Client: The target is the ATP-cone domain of the transcriptional repressor NrdR from Syntrophotalea carbinolica: PLIIKKDARRQPFDRKKVIGGIQRACEKRPVSIATIEKIVDTLERQLQESGEREIESKIIGQAVMDALHDLDQVAYVRFASVYRQFKDINE

The starting antibody Fv is: VH: QVQLVQSGAEVKKPGSSVKVSCKASGGTFKDYSTHWVRQAPGQGLEWMGEIKLMFDSTDYNQRFKGRVTITADESTSTAYMELSSLRSEDTAVYYCARSEVLLKSQGLRIWGQGTLVTVSS VL: DIVMTQTPLSLSVTPGQPASISCRSSQSVVDDNGNNVLHWYLQKPGQSPQLLIYEGSNRFSGVPDRFSGSGSGTDFTLKISRVEAEDVGVYYCMQSLQSPHTFGQGTKLEIK

Predicted complex (target, then binder):
Amino acid sequence: PLIIKKDARRQPFDRKKVIGGIQRACEKRPVSIATIEKIVDTLERQLQESGEREIESKIIGQAVMDALHDLDQVAYVRFASVYRQFKDINE
Amino acid sequence: QVQLVQSGAEVKKPGSSVKVSCKASGGTFKDYSTHWVRQAPGQGLEWMGEIKLMFDSTDYNQRFKGRVTITADESTSTAYMELSSLRSEDTAVYYCARSEVLLKSQGLRIWGQGTLVTVSS
Amino acid sequence: DIVMTQTPLSLSVTPGQPASISCRSSQSVVDDNGNNVLHWYLQKPGQSPQLLIYEGSNRFSGVPDRFSGSGSGTDFTLKISRVEAEDVGVYYCMQSLQSPHTFGQGTKLEIK
């Protein structure tokens, strides 16, 4: 599905960008790249199964925050502070 | 299409334990969070806890004070809820239900048929 | 715990007439990104609950368009524009923002 940014632009789901953001939050944490890739694969699949043609980027941001909250509390705090400061995963 | 099929009704004595199963057909088990909700006769719904196999995590309603244990077996696509130290007020229908593990704000989309557990002396 | 309070607890409606059910939470059920983490379920007599509305206002698949949800923050409303005989049952709101997840007391809908 297309991702609706806060500035109303439409972009396709960018798997590499989401993985990159999670990797930065997990720096020096005991979280493997395989785990990160599995999370992003599952997110992409669940977005496709939702049937929505367009998804607001805040849905992706919240899903990533929730996943990190369950996975590693330090990574969660790092991601949340950066995400809230920039208000968009692309920034 | 995903269905949740629960084990049959049980009659238990006070002080014993019960373990209710919830088998899923279809879907990838790790893509979902499995929740347990109970309903005493004539009463409302009470959330007991959830398990997210993707994260090896469980979360329990502390009202049960450690009496509830939720587990899952991915190989059989089955979740379990065990309630120990049963009391008469634990008489209820116990439901399993599913939410998506990563889009969990979208509610409990699929429910099992319920399992009546009767606790009587 | 977030307490969910439904009003009314019971209502009796003439077929074809509208119905409205209120759900109030003791604190905000809005997540960090502005999503209302509030859902509505219907439990028909003798059946398991079924999802009607998720995230305050989104109709779940297969739910007739006479059902609608509105509200934000702490005050939410479920409306049925024209009640039908099949709508009989108990309606519950539920928040899943914080553990423990909590339900309202339920609202029993009857046809008069």
């Amino acid at each position: 599905p297309l991702i609706i940014k806060k500035d109303a632009r439409r972009q396709p789901f960018d798997r590499k960008k989401v993985i990159g953001g999670i990797q930065r939050a997990c720096e020096k944490r005991p979280v493997s790249i395989a785990t990160i890739e599995k999370i992003v694969d599952t997110l992409e699949r669940q977005l496709q199964e939702s049937g929505e043609r367009e998804i607001e980027s805040k849905i992706i941001g919240q899903a990533v925050m929730d996943a990190l909250h369950d996975l590693d509390q330090v990574a969660y705090v790092r991601f949340a502070s950066v995400y809230r400061q920039f208000k968009d995963i692309n920034e | 299409q995903v269905q949740l099929v629960q084990s049959g009704a049980e009659v238990k004595k006070p002080g014993s334990s019960v373990k209710v199963s919830c088998k899923a057909s279809g879907g990838t088990f790790k893509d979902y969070s499995t929740h347990w909700v109970r309903q005493a006769p004539g009463q409302g719904l009470e959330w007991m806890g959830e398990i997210k196999l993707m994260f090896d995590s469980t979360d329990y309603n502390q009202r049960f004070k450690g009496r509830v244990t939720i587990t899952a077996d991915e190989s059989t696509s089955t979740a379990y809820m065990e309630l120990s130290s049963l009391r008469s007020e634990d008489t209820a229908v116990y439901y399993c239900a599913r939410s998506e593990v990563l889009l969990k704000s979208q509610g409990l989309r699929i429910w099992g048929q319920g399992t009546l557990v009767t606790v009587s002396s | 715990d977030i307490v969910m309070t439904q009003t009314p607890l019971s209502l009796s409606v003439t077929p074809g007439q509208p119905a409205s059910i209120s759900c109030r939470s003791s604190q905000s059920v809005v997540d960090d990104n502005g999503n209302n983490v509030l859902h509505w379920y219907l439990q028909k007599p003798g059946q398991s609950p079924q999802l009607l509305i998720y995230e305050g206002s989104n109709r779940f698949s297969g739910v007739p368009d006479r059902f609608s949800g509105s509200g934000s923050g702490t005050d939410f409303t479920l409306k049925i524009s024209r009640v039908e005989a099949e709508d009989v049952g108990v309606y519950y709101c539920m928040q899943s923002l914080q553990s423990p997840h909590t339900f309202g007391q339920g609202t029993k809908l009857e046809i008069k």

Consultant: All structures and binding effects here are model predictions, not experimental findings.

Client: Take H: and L: as the heavy and light chains and unprefixed residues as the target's, each numbered sequentially. Round one combines H:K104→R, L:D31→N and L:Q98→E. H:K104 rests against D66, L:D31 against Q62, and L:Q98 has no steady partner. How is the favorability of binding affected?

Consultant: It is predicted to be essentially unaffected, so the starting design remains the incumbent. H:R104 adds a salt bridge to D70, but L:N31 only grazes Q62, and hydrogen bonds to Q46 and Y83 disappear elsewhere. Gains and losses may cancel.

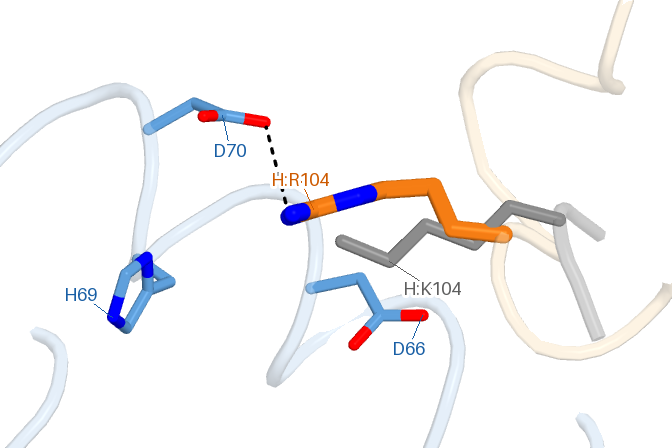
H:K104→R is shown near D66, H69 and D70, with the old side chain gray, the new one orange and target residues blue. Here and below, any dashes link polar atoms that lie close in one sampled model; only those that persist from model to model count as bonds in the text.

Client: L:D32 lies against M65 and forms a salt bridge with R84. Does L:D32→S tend to improve or spoil binding?

Consultant: It seems to do neither in the predictions, and is not kept. Serine hydrogen-bonds to Q62 and R84, while its loop gains hydrogen bonds to K58, plausibly making up for the lost charge pair.

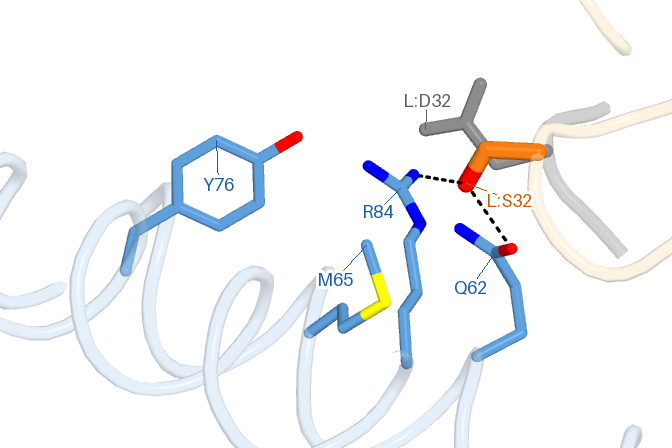
L:D32→S is shown with Q62, M65, Y76 and R84.

Client: H:E100, in CDR-H3, leans on Q46. If H:E100→F were the only difference from the incumbent, would binding remain the same?

Consultant: No, predicted binding would increase greatly, and this becomes the incumbent. The ring spreads over Q46, E49 and S50 on a target helix, and H:Y32 gains a hydrogen bond to E49. Either the broader packing or the removal of a negative charge near E49 could be responsible.

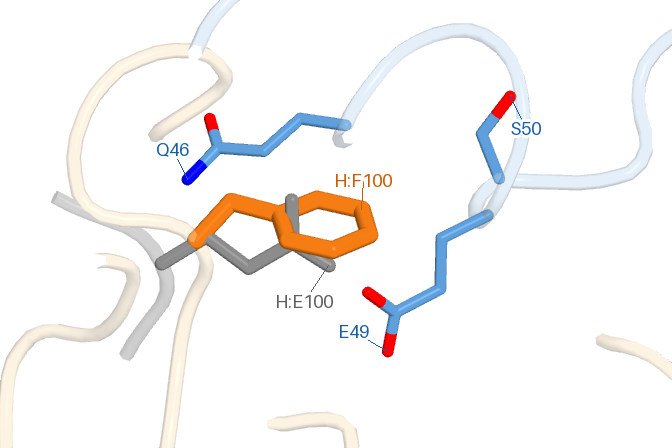
H:E100→F is shown with Q46, E49 and S50.

Client: H:S105 grazes I59, L:D32 contacts Q62, M65 and R84, and L:G34 makes a backbone hydrogen bond to K58. Choose one label for H:S105→L, L:D32→R and L:G34→E together: beneficial, detrimental or neutral.

Consultant: Detrimental, as modelled, so the incumbent stays. H:L105 settles onto I59, but L:R32 puts a positive charge beside R84, and L:E34 loses the bond to K58. Repulsion and a disturbed CDR-L1 are likely causes, though no swap is isolated.

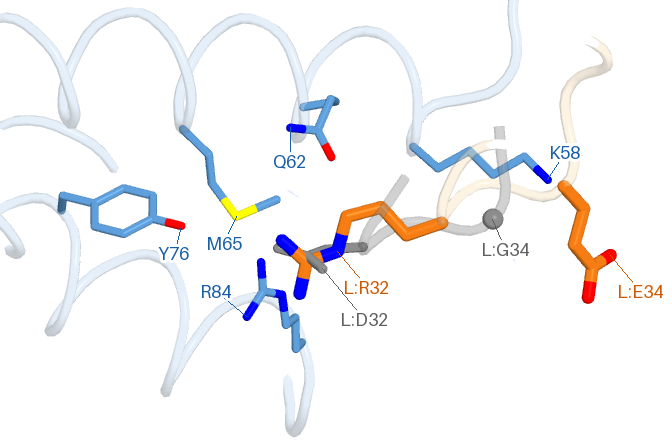
L:D32→R and L:G34→E are shown with K58, Q62, M65, Y76 and R84.

Client: H:Q106 skims S50 and E52, L:N35 touches K58 and I59 and hydrogen-bonds to the K58 backbone, and L:E55 sits near the like-charged E52. What do H:Q106→L, L:N35→R and L:E55→W do to the favorability of binding?

Consultant: It is predicted to go down, and all three are dropped. H:L106 meets S50, L:R35 pairs with E56, and L:W55 covers E52, I55 and I59. However, the L:N35 hydrogen bond goes, and CDR-L1 loses some hold on Q62. The added bulk may displace well-fitted polar contacts.

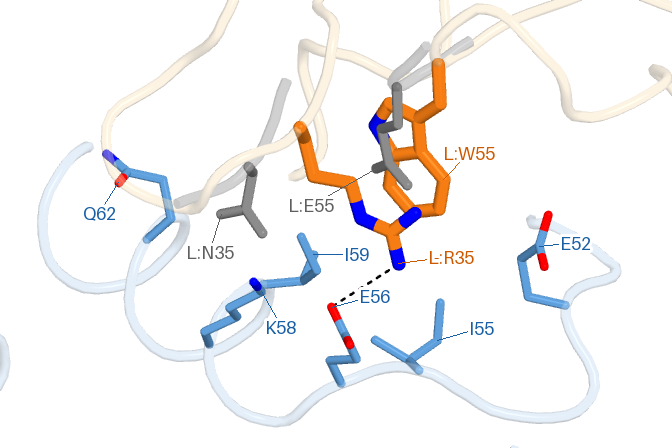
L:N35→R and L:E55→W are shown with E52, I55, E56, K58, I59 and Q62.

Client: H:D31 touches T42, pairs with R45 and makes a backbone hydrogen bond to Q46. H:K52 pairs with D70, and L:D31 rests on Q62. Does combining H:D31→E, H:K52→R and L:D31→N improve or spoil binding?

Consultant: Neither, by the predictions, so the incumbent holds. Both heavy-chain swaps preserve charge and partners. L:N31 eases away from Q62, and its neighbors lose backbone hydrogen bonds to that residue, which could offset a gain elsewhere.

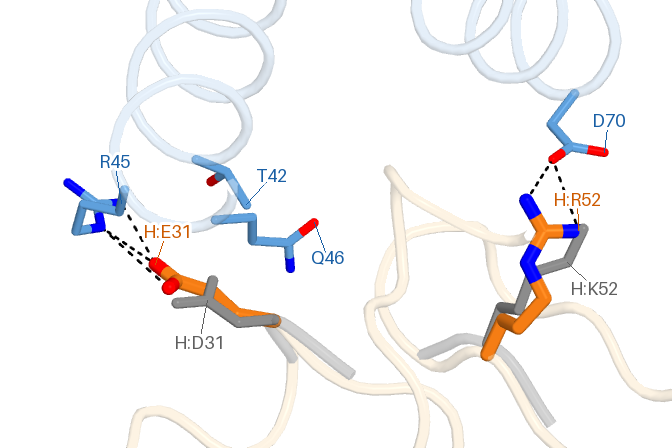
H:D31→E and H:K52→R are shown with T42, R45, Q46 and D70.

Client: H:F100 covers Q46, E49 and S50. With H:F100→Q as the only difference, would binding remain the same?

Consultant: Yes, it is expected to stay about the same, and H:F100 is retained. Glutamine lies against Q46 and hydrogen-bonds to its backbone. Since an uncharged residue shaped like glutamate matches the ring, the earlier gain probably owes more to removing the charge than to aromatic packing.

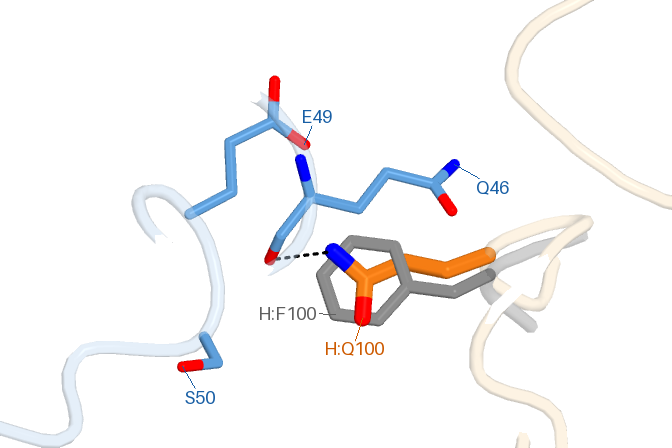
H:F100→Q is shown with Q46, E49 and S50.

Client: L:N33 nestles among K58, Q62 and Y83, with backbone and side-chain hydrogen bonds to Q62. Is L:N33→H beneficial, detrimental or neutral?

Consultant: Detrimental to predicted binding, so it is set aside. Histidine touches Q62 and M65 and hydrogen-bonds to D66, but gives up K58, Y83 and the bonds to Q62. The salt bridge between H:K52 and D70 also breaks, suggesting that the rigid ring shifts the antibody's seating.

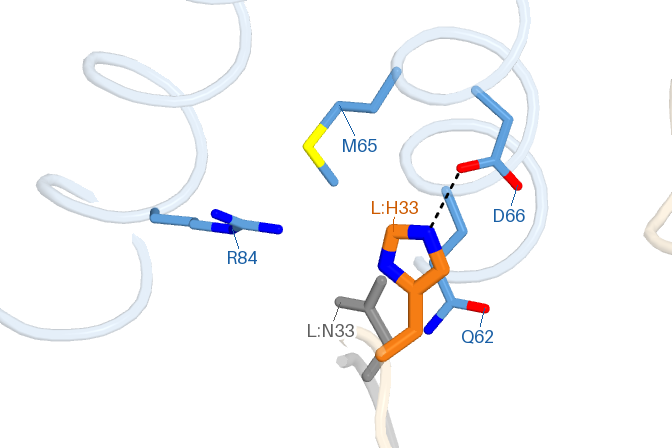
L:N33→H is shown with Q62, M65, D66 and R84, the old binder superimposed on the new pose.

Client: H:K52, in CDR-H2, forms a salt bridge with D70. How does H:K52→R alone affect the favorability of binding?

Consultant: It goes up in the predictions, giving a new incumbent. Arginine pairs with the same D70, so the contacts do not explain the gain, though its broad charged tip may suit the carboxylate better. In round six, the accompanying swaps may have masked this benefit.

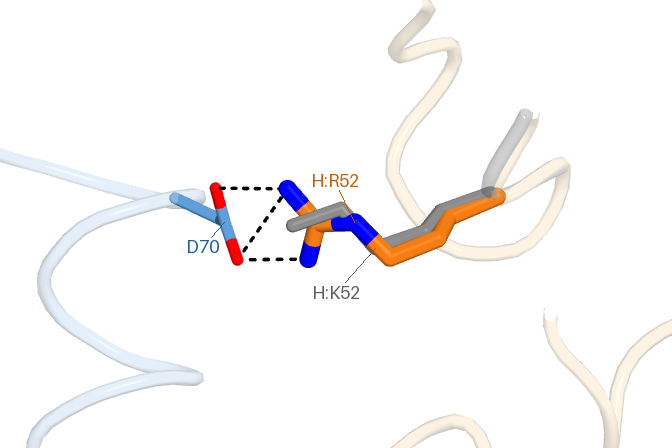
H:K52→R is shown with D70.

Client: H:D31 still contacts T42, R45 and Q46, L:N33 contacts K58 and Q62, and L:N58 in CDR-L2 brushes E52. Do H:D31→E, L:N33→L and L:N58→K together tend to improve or spoil binding?

Consultant: They tend to improve predicted binding slightly, and all three enter the incumbent. H:E31 keeps the same partners, and L:K58 forms a salt bridge with E52. L:L33 fits among K58, G61, Q62, M65 and Y83 and, unlike histidine, preserves the backbone bond to Q62. Hydrophobic filling and charge pairing may both help, but their shares cannot be separated.

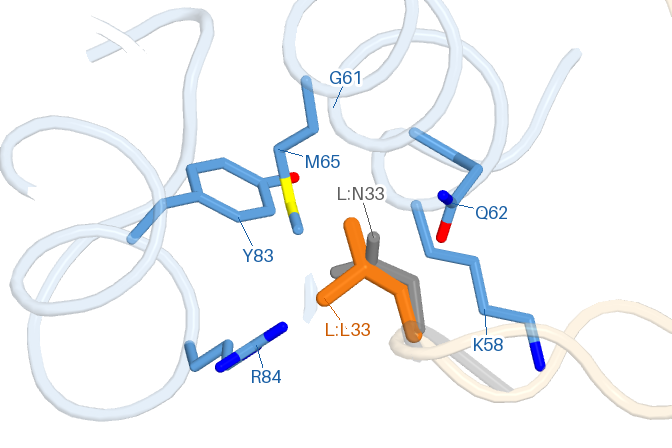
L:N33→L is shown with K58, G61, Q62, M65, Y83 and R84.

Client: H:K104 rests against D66. If H:K104→R were the sole change, would binding remain the same?

Consultant: Yes, computed binding would be about the same, and lysine stays. Arginine scarcely reaches D66, and the D70 bridge of round one does not appear. Close contact with D66 seems dispensable here.

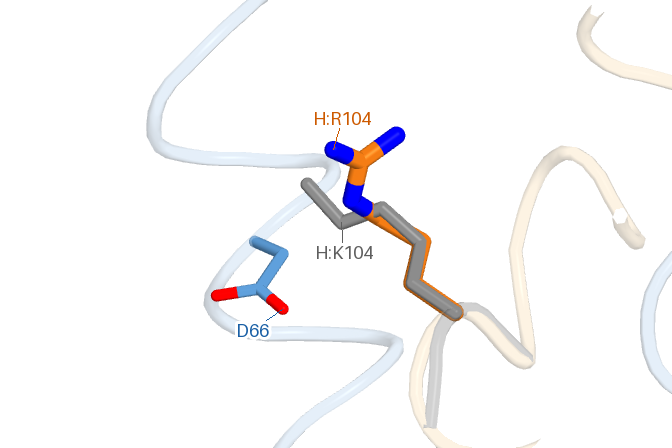
H:K104→R is shown with D66.

Client: H:M54, in CDR-H2, lies on T42. Which label fits H:M54→L: beneficial, detrimental or neutral?

Consultant: Neutral, as predicted, so methionine remains. Leucine contacts K38 instead, while H:F55 picks up I39. This looks like an even trade along the same helix.

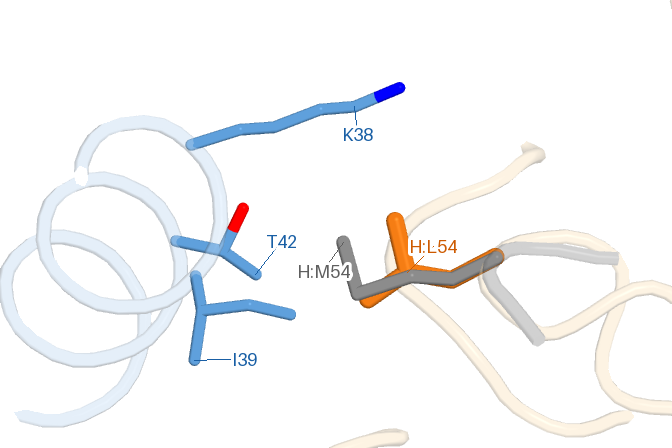
H:M54→L is shown with K38, I39 and T42.

Client: H:S105 makes only glancing contact with I59. How does H:S105→T affect the favorability of binding?

Consultant: It is computed to be largely unaffected, and serine stays. Threonine hardly reaches I59 either, so its extra methyl group probably buries little surface.

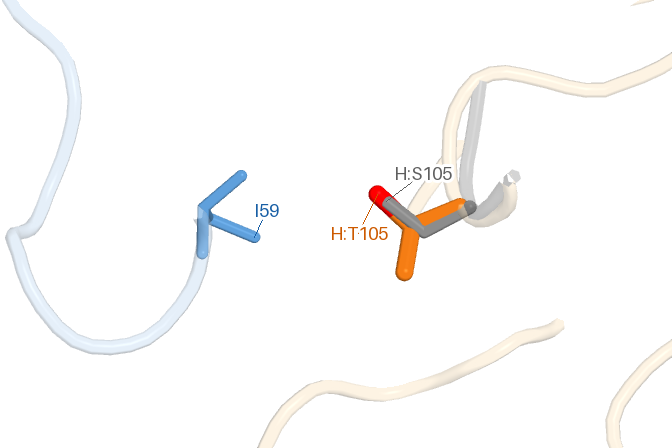
H:S105→T is shown with I59.

Client: H:V101 just brushes T42 and Q46. Does H:V101→Q improve or spoil binding?

Consultant: It seems to do neither in the model, so valine remains. Glutamine only skims Q46, suggesting that this CDR-H3 side chain contributes little directly.

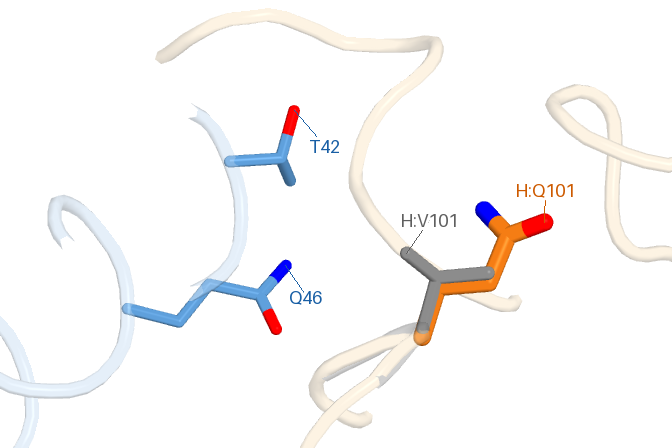
H:V101→Q is shown with T42 and Q46.

Client: Which design ranks best overall?

Consultant: The incumbent from round ten, carrying H:D31→E, H:K52→R, H:E100→F, L:N33→L and L:N58→K. It is predicted to bind far better than the start, with a confidently modelled interface. Its sequence is: VH: QVQLVQSGAEVKKPGSSVKVSCKASGGTFKEYSTHWVRQAPGQGLEWMGEIRLMFDSTDYNQRFKGRVTITADESTSTAYMELSSLRSEDTAVYYCARSFVLLKSQGLRIWGQGTLVTVSS VL: DIVMTQTPLSLSVTPGQPASISCRSSQSVVDDLGNNVLHWYLQKPGQSPQLLIYEGSKRFSGVPDRFSGSGSGTDFTLKISRVEAEDVGVYYCMQSLQSPHTFGQGTKLEIK

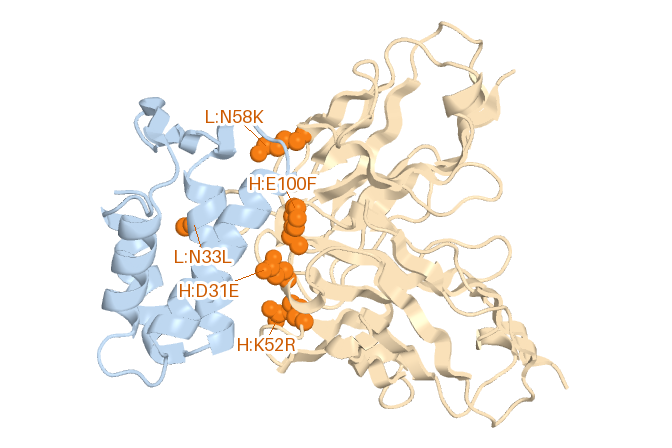
The whole complex is shown with the target pale blue, the binder pale orange and side chains that differ from the start as orange spheres.

Client: What does this target want from a binder?

Consultant: Above all, the predictions favor an uncharged residue at H:100, beside Q46 and E49, where phenylalanine and glutamine serve about equally. They also prefer arginine to lysine at H:52, opposite D70. The hydrophobic H:F55, H:L102 and H:L103 cover I39, L43, L47, A67 and L71, and an acid at H:31 pairs with R45, though no round tests whether those features are necessary.

On the light chain, they favor a CDR-L1 that keeps its hydrogen bonds to K58 and Q62, with aspartate or serine at L:32 facing R84. Leucine at L:33 and lysine at L:58 have modest support as part of a combination. They disfavor glutamate at H:100 and histidine at L:33. Less certainly, since the evidence comes from grouped swaps, they disfavor a positive charge beside R84 and larger residues at L:34, L:35 and L:55.